The target is the ribonuclease VapC, the RNA-cleaving toxin of a bacterial toxin-antitoxin pair. The sequence used, which may cover just one domain, is: MNFLLDTNVLSEAQRPTPSARALAWLDAIDEDRVFLSVASIAELRRGVALLDEGRRRSALAAWLANDLPARFGGRILPIDQAVAERWGDLMAESRKTGTALSAMDGFFAATALARELTLVTRNVKDFAPFGVALLNPWED

The binder is a nanobody, numbered sequentially along its chain rather than by an antibody scheme, and it starts as: EVKLVESGGGLVQPGGSLRLSCAASGSKSIMITMGWYRQTPGKQRDLVADISSSGTTYYGDSVKGRFTISRDNTKNTVYLQMNSLKPEDTAVYYCYGKNYLLNIYWGQGTQVTVSS

The site on VapC is mostly helical. Its nonpolar residues include Leu5, Leu10, Leu23, Leu26, Trp63 and Phe72, and among its polar and charged ones are Gln14, Asp27, Glu31, Asp67 and Arg71. The starting nanobody reaches it mainly through CDR3, with Ile32 in CDR1 and Asp50 and Tyr58 in CDR2 also touching the target.

All structures and binding changes here come from computer prediction, not measurement. Each candidate is compared with the baseline, the best design up to that point.

What does Leu101Phe do in CDR3? It is expected to enhance affinity. The leucine touches only the target's Phe72, whereas the phenylalanine also reaches Leu5, Leu10, Leu26 and Glu31. The nanobody's neighboring Tyr100 gives up its own contact with Phe72. A broad, flat ring probably fills this largely hydrophobic pocket more completely than leucine can. Phe101 joins the baseline.

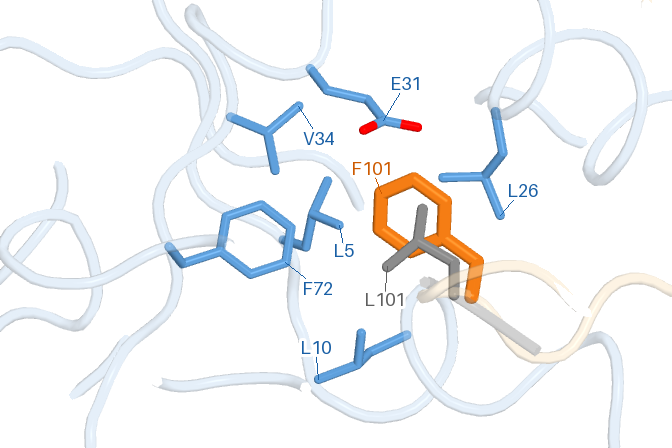
Leu101Phe beside the target's Leu5, Leu10, Leu26, Glu31 and Phe72, with the old side chain in gray, the new one in orange and target residues in blue. Throughout, dashed lines are the polar contacts of just the one model drawn; the text goes by what most predictions agree on, which may be fewer bonds.

How does Ile32Leu/Asn103Arg, pairing a CDR1 edit with a CDR3 edit, compare? This candidate is expected to be a stronger binder. Like the asparagine before it, Arg103 lies against the target's Leu23, but it adds a salt bridge to Asp27. Arginine suits such a spot, with a long stem for the leucine and a positive tip for the acid. Leu32 stays on the target's Asp67 and lets go of Trp63.

Elsewhere, the nanobody's Val2 and Ser29 come to rest on the target's Asp27 and Glu31, respectively, while its Asp50 and Tyr58 leave the target's Arg55. The new salt bridge is a plausible source of the gain, but the credit cannot be divided between the edits. Both are carried forward.

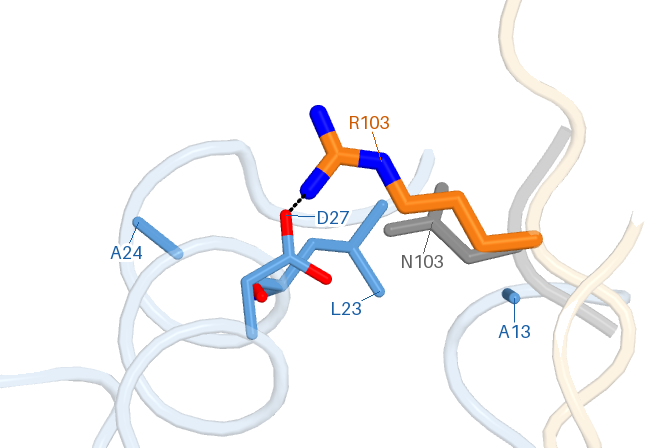
Asn103Arg with the target's Ala13, Leu23, Ala24 and Asp27.

What happens with Leu32Asn in CDR1? The edit is expected to hurt. Asparagine keeps the leucine's contact with the target's Asp67 and adds a hydrogen bond to it, and the nanobody's Ser29 gains one to the target's Arg71. These bonds may not repay the cost of taking polar groups out of water and giving up leucine's nonpolar bulk. Leu32 stays.

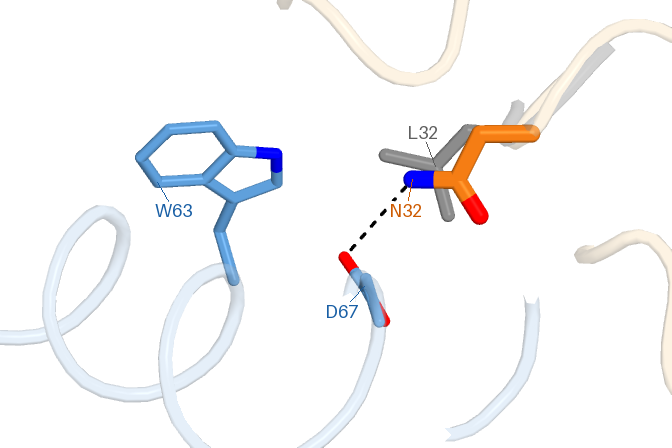
Leu32Asn near the target's Trp63 and Asp67.

What comes of Phe101Leu, which restores the original CDR3 residue? It is expected to reduce affinity. The leucine holds on to the target's Phe72 but loses Leu5, Leu10, Leu26 and Glu31. The pocket's preference for the ring thus holds with Leu32 and Arg103 in place, and the baseline keeps Phe101.

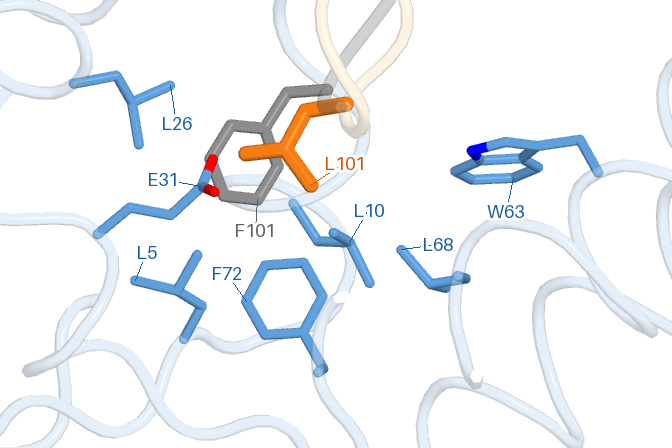
Phe101Leu among the target's Leu5, Leu10, Leu26, Glu31 and Phe72.

How does Tyr100Phe fare in CDR3? It is expected to hurt a great deal. Tyr100 rests on the target's Asp67 and Arg71 and makes a backbone hydrogen bond to Trp63. Phenylalanine keeps all of this and also presses against Trp63, Leu68 and Phe72. The nanobody's Ile30 and Asn99 gain hydrogen bonds to the target's Arg71 and Asp27, respectively, while Phe101 loses touch with the target's Glu31.

These contacts do not explain so large a drop. Perhaps the ring, without its hydroxyl, settles toward the nonpolar residues and shifts the loop unfavorably. Tyr100 is retained.

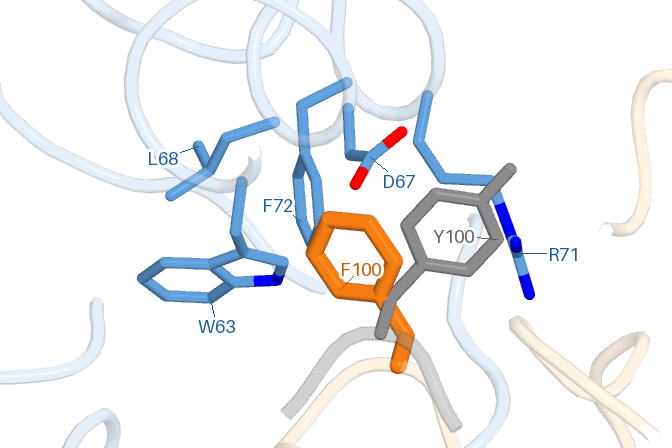
Tyr100Phe with the target's Trp63, Asp67, Leu68, Arg71 and Phe72.

And Leu102Tyr/Tyr105Lys, both in CDR3? This candidate is expected to be a much weaker binder. In the baseline, Leu102 sits against the target's Gln14 and Trp63, and Tyr105 both leans on Asp27 and hydrogen-bonds to it. After the edits, the complex cannot be modelled reliably, so there are no new contacts to interpret. Lysine might seem a natural partner for an aspartate, but it lacks tyrosine's flat packing surface. This candidate alone cannot show which edit is responsible, and neither is kept.

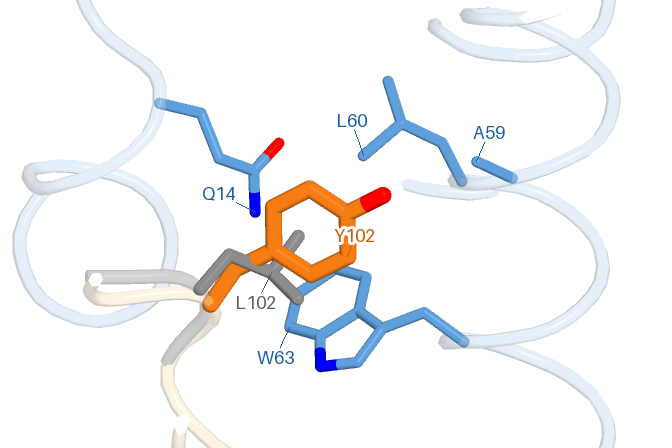
Leu102Tyr with the target's Gln14, Ala59, Leu60 and Trp63.

What is the effect of Ser29Val in CDR1? Predicted affinity is essentially unchanged. The serine touches the target's Glu31, the valine touches Asp27 instead, and the nanobody's Lys28 picks up a contact with the target's Asp30. This looks like an even trade, with a small nonpolar side chain finding little to gain among acidic residues. The baseline keeps its serine.

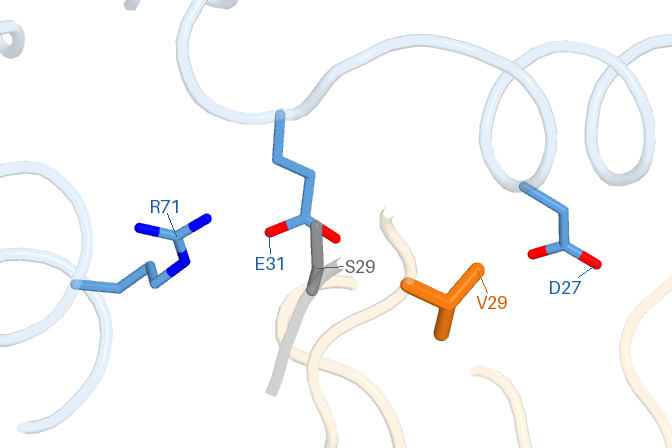
Ser29Val near the target's Asp27, Glu31 and Arg71.

Where does Leu102Trp leave the design? The edit is expected to reduce affinity sharply. Tryptophan retains the leucine's contacts with the target's Gln14 and Trp63 and spreads onto Ala59 and Leu60. Touching more of the target need not mean fitting it better, and the bulky double ring may keep the rest of CDR3 from seating properly. Leu102 remains.

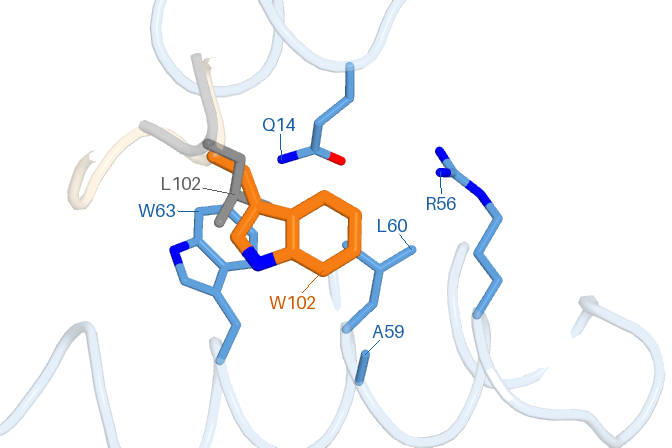
Leu102Trp with the target's Gln14, Arg56, Ala59, Leu60 and Trp63.

What about Ser52Thr, over in CDR2? It is expected neither to help nor to hurt. Neither serine nor threonine makes a lasting contact with the target, so the added methyl group presumably has nothing to act on. The edit is not adopted.

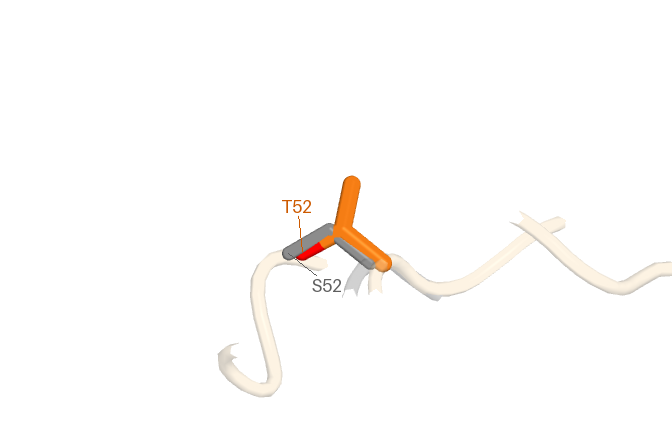
Ser52Thr, with no target residue close enough to be drawn.

What does Leu102Tyr do on its own? It is expected to hurt, though less than it does together with Tyr105Lys. The tyrosine keeps the target's Gln14 and Trp63 and adds Leu60, but like tryptophan it seems to fit less well than leucine. Because the double edit fares worse on the same baseline, replacing the nanobody's Tyr105 probably carries a cost of its own, at least alongside Tyr102. The baseline is unchanged.

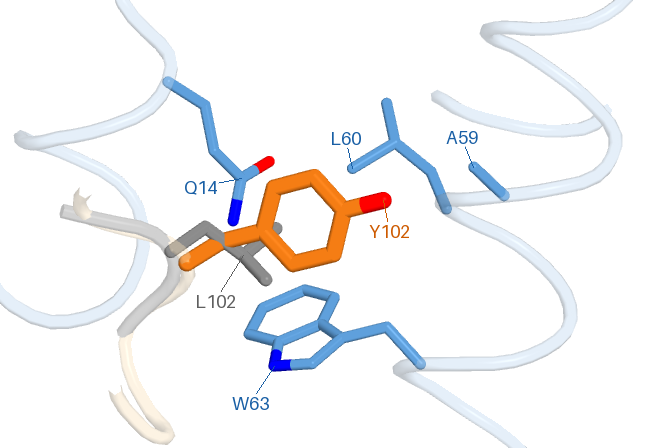
Leu102Tyr beside the target's Gln14, Ala59, Leu60 and Trp63.

How does Leu32Ile/Tyr100Asn turn out? The candidate is expected to be a weaker binder. Ile32 regains the target's Trp63 while staying on Asp67. Asn100 preserves the backbone hydrogen bond to Trp63 and the contact with Arg71, but loses the tyrosine's contact with Asp67.

The nanobody's Asp50 and Tyr58 return to the target's Arg55, Val2 and Ser29 come away from the target, and Arg103 packs against the target's Asp27. Much of this resembles the starting arrangement, hinting that residue 32 influences how the nanobody tilts. Either edit could account for the loss, and both are dropped.

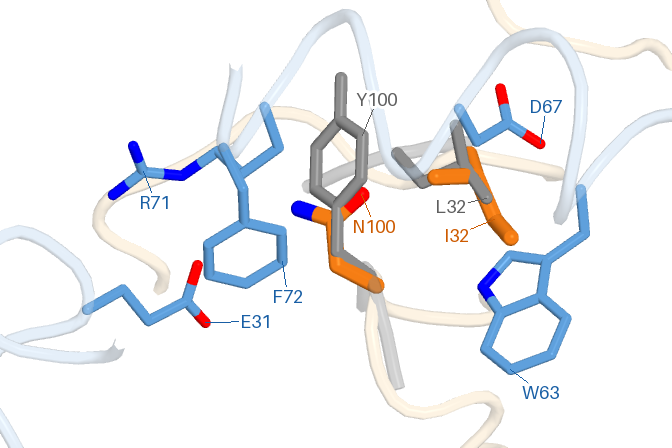
Leu32Ile/Tyr100Asn with the target's Glu31, Trp63, Asp67, Arg71 and Phe72.

What follows from Leu102Glu? It is expected to reduce affinity severely. The leucine's packing against the target's Gln14 and Trp63 gives way to a model too uncertain to read. A likely reason is that a carboxylate is costly to bury beside a tryptophan ring, especially at a site already rich in acids. The baseline holds on to Leu102.

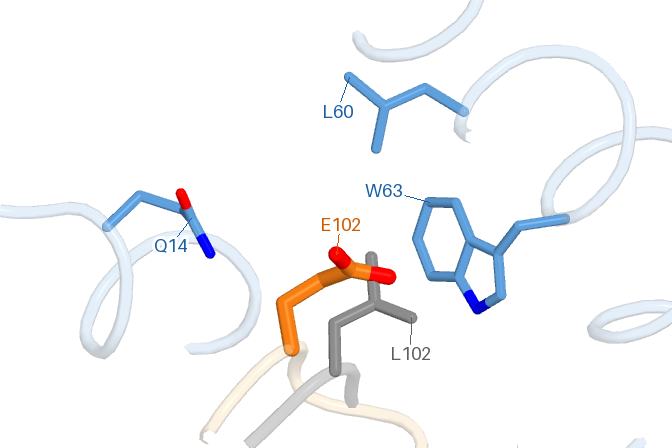
Leu102Glu near the target's Gln14, Leu60 and Trp63.

How does the same position respond to Leu102Ile? This edit is expected to hurt. Isoleucine touches the same target residues as leucine, Gln14 and Trp63, so the contacts offer no explanation. The two side chains match in size, but isoleucine branches closer to the backbone, which may alter the fit or the shape of the loop. Leucine stays.

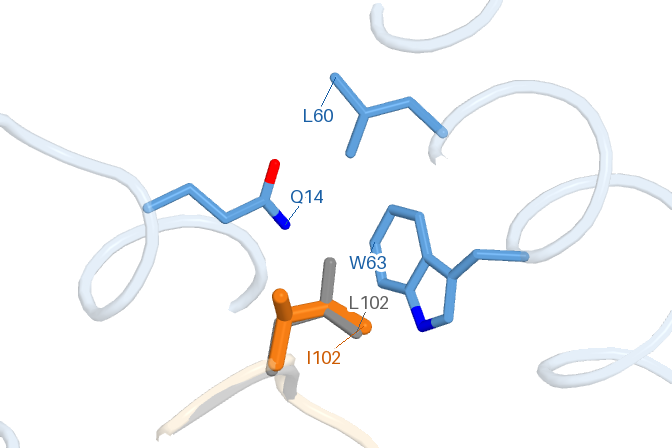
Leu102Ile with the target's Gln14, Leu60 and Trp63.

What does Ser29Asn bring to CDR1? It is expected to help. Asparagine keeps the serine's contact with the target's Glu31 and adds hydrogen bonds to the backbone of the target's Ile29 and Glu31. Nearby, the nanobody's Ser27 now hydrogen-bonds to the backbone of the target's Asp27, and the nanobody's Ile30 settles against the target's Arg71.

An amide can both donate and accept hydrogen bonds, and here it appears to have the reach to engage an exposed stretch of target backbone, which neither serine nor valine does. Asn29 enters the baseline.

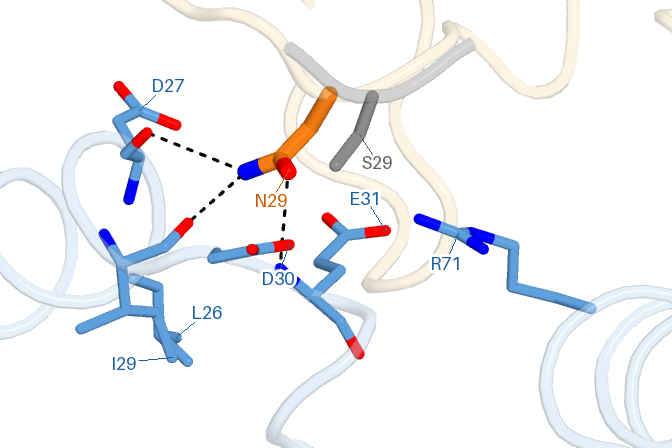
Ser29Asn with the target's Leu26, Asp27, Ile29, Asp30, Glu31 and Arg71.

How does Leu102Phe perform on this baseline? It is expected to give a weaker binder. Phenylalanine adds the target's Ala59 and Leu60 to the leucine's Gln14 and Trp63, while the nanobody's Ile30 slips off the target's Arg71. The edit that helps at position 101 therefore does not transfer next door. Since the aromatic residues, isoleucine and glutamate all fall short, this spot seems to want leucine's particular shape as well as its nonpolar character. Leu102 is kept.

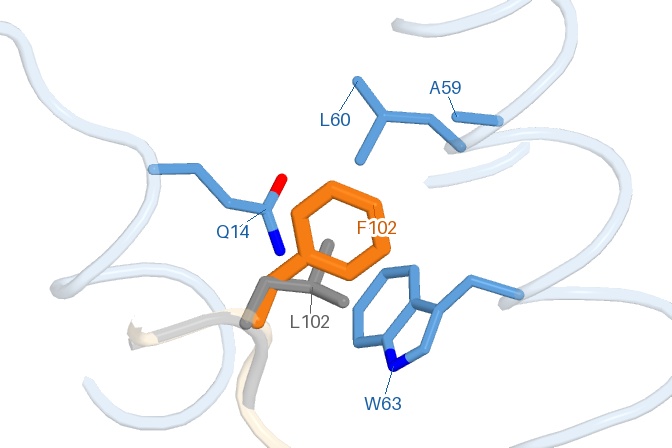
Leu102Phe with the target's Gln14, Ala59, Leu60 and Trp63.

What changes with Asn29His? The edit is expected to reduce affinity. Histidine still touches the target's Glu31 and bonds to its backbone, and it forms new hydrogen bonds with the target's Asp30 and Arg71. However, the bond to the backbone of the target's Ile29 disappears, as does the one from the nanobody's Ser27 to the backbone of the target's Asp27. The backbone bonds that accompany asparagine are apparently worth more than their replacements, and Asn29 stays.

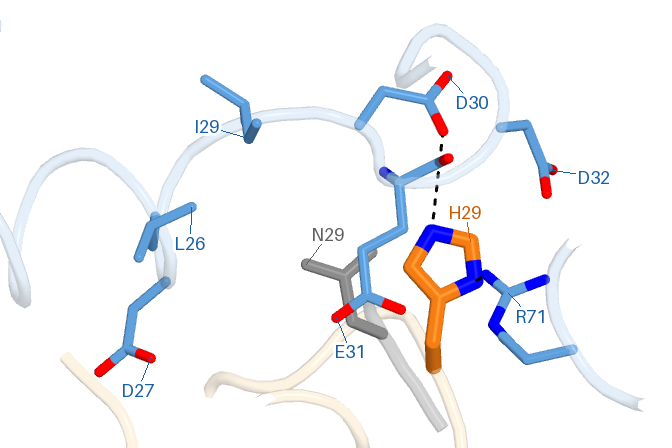
Asn29His with the target's Asp27, Ile29, Asp30, Glu31 and Arg71.

What is the result of Phe101Val/Arg103Ile in CDR3? A far weaker binder is expected. Valine touches only the target's Leu26, giving up Leu5, Leu10, Glu31 and Phe72. Isoleucine stays on the target's Leu23 but cannot form arginine's salt bridge with Asp27.

The surroundings rearrange too. The nanobody's Tyr100 leaves the target's Asp67 for Glu31 and the backbone of Leu26, its Ile30 trades packing on the target's Arg71 for a backbone hydrogen bond, and its Ser27 loses its bond to the target. An underfilled pocket and a lost charge pair could both contribute, in proportions this candidate cannot reveal. Neither edit is carried forward.

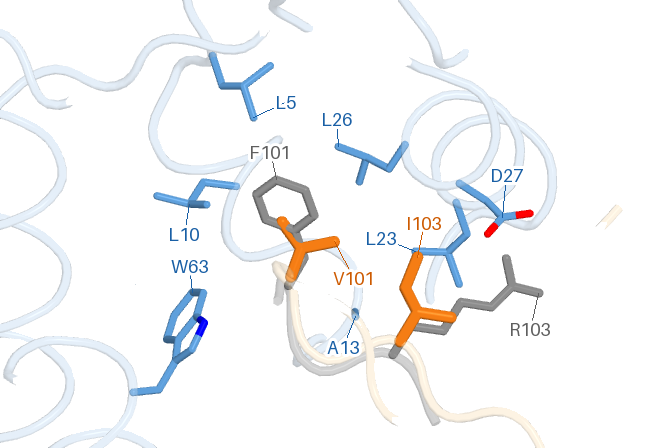
Phe101Val/Arg103Ile with the target's Leu5, Leu10, Leu23, Leu26, Asp27 and Trp63.

How does Leu32Val in CDR1 compare? It is expected to hurt. Valine still touches the target's Asp67, and the nanobody's Lys28 gains a salt bridge to the target's Asp30, but the nanobody's Ile30 loses the target's Arg71. Taken with the asparagine result, this suggests that position 32 benefits from both the length and the nonpolar surface of leucine. Leu32 is retained.

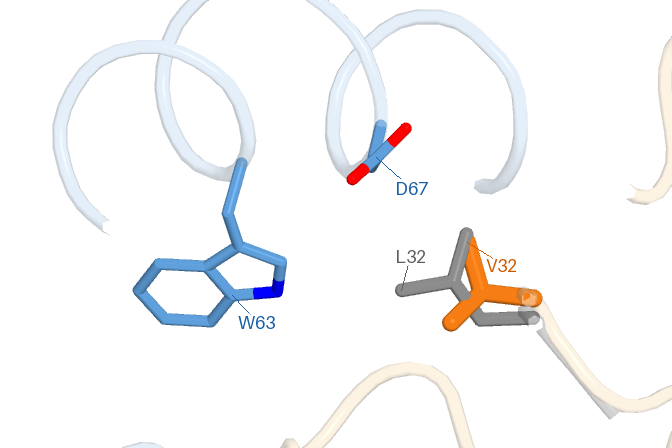
Leu32Val near the target's Trp63 and Asp67.

The best design overall carries Ser29Asn/Ile32Leu/Leu101Phe/Asn103Arg. It is expected to be a much stronger binder than the starting nanobody, and its interface is modelled with confidence. Its sequence is: EVKLVESGGGLVQPGGSLRLSCAASGSKNIMLTMGWYRQTPGKQRDLVADISSSGTTYYGDSVKGRFTISRDNTKNTVYLQMNSLKPEDTAVYYCYGKNYFLRIYWGQGTQVTVSS

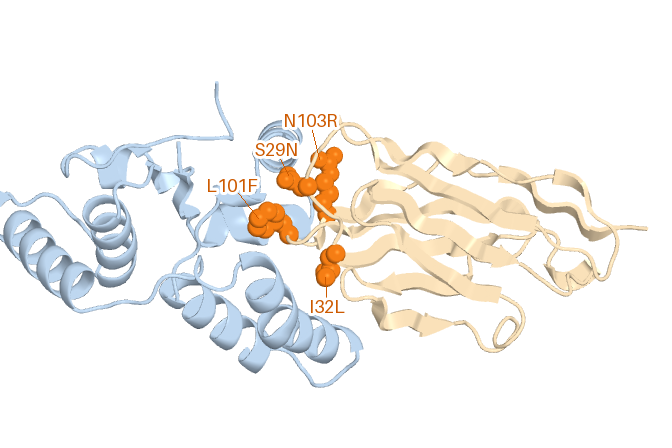
The whole final complex, with the target in pale blue, the nanobody in pale orange and the side chains that differ from the start as orange spheres.

What, then, does VapC want from a binder? The predictions favor an interface carried by CDR3. At nanobody position 101 they favor phenylalanine, filling the pocket of the target's Leu5, Leu10, Leu26 and Phe72. On either side they favor tyrosine at 100, against the target's Asp67 and Arg71, and leucine at 102, against its Gln14 and Trp63. Arg103 and Tyr105 supply a salt bridge and a hydrogen bond to the target's Asp27, although neither position is tested alone. In CDR1, the predictions favor asparagine at 29, bonding to the backbone of the target's loop, and leucine at 32, beside the target's Asp67.

They argue against a smaller side chain at nanobody position 101, removal of the hydroxyl at 100, an aromatic, acidic or beta-branched residue at 102, a shorter or polar one at 32, and histidine in place of Asn29. Extra contacts alone are a poor guide here: the favored side chains are those whose shape and polarity seem to match their own patch of the target.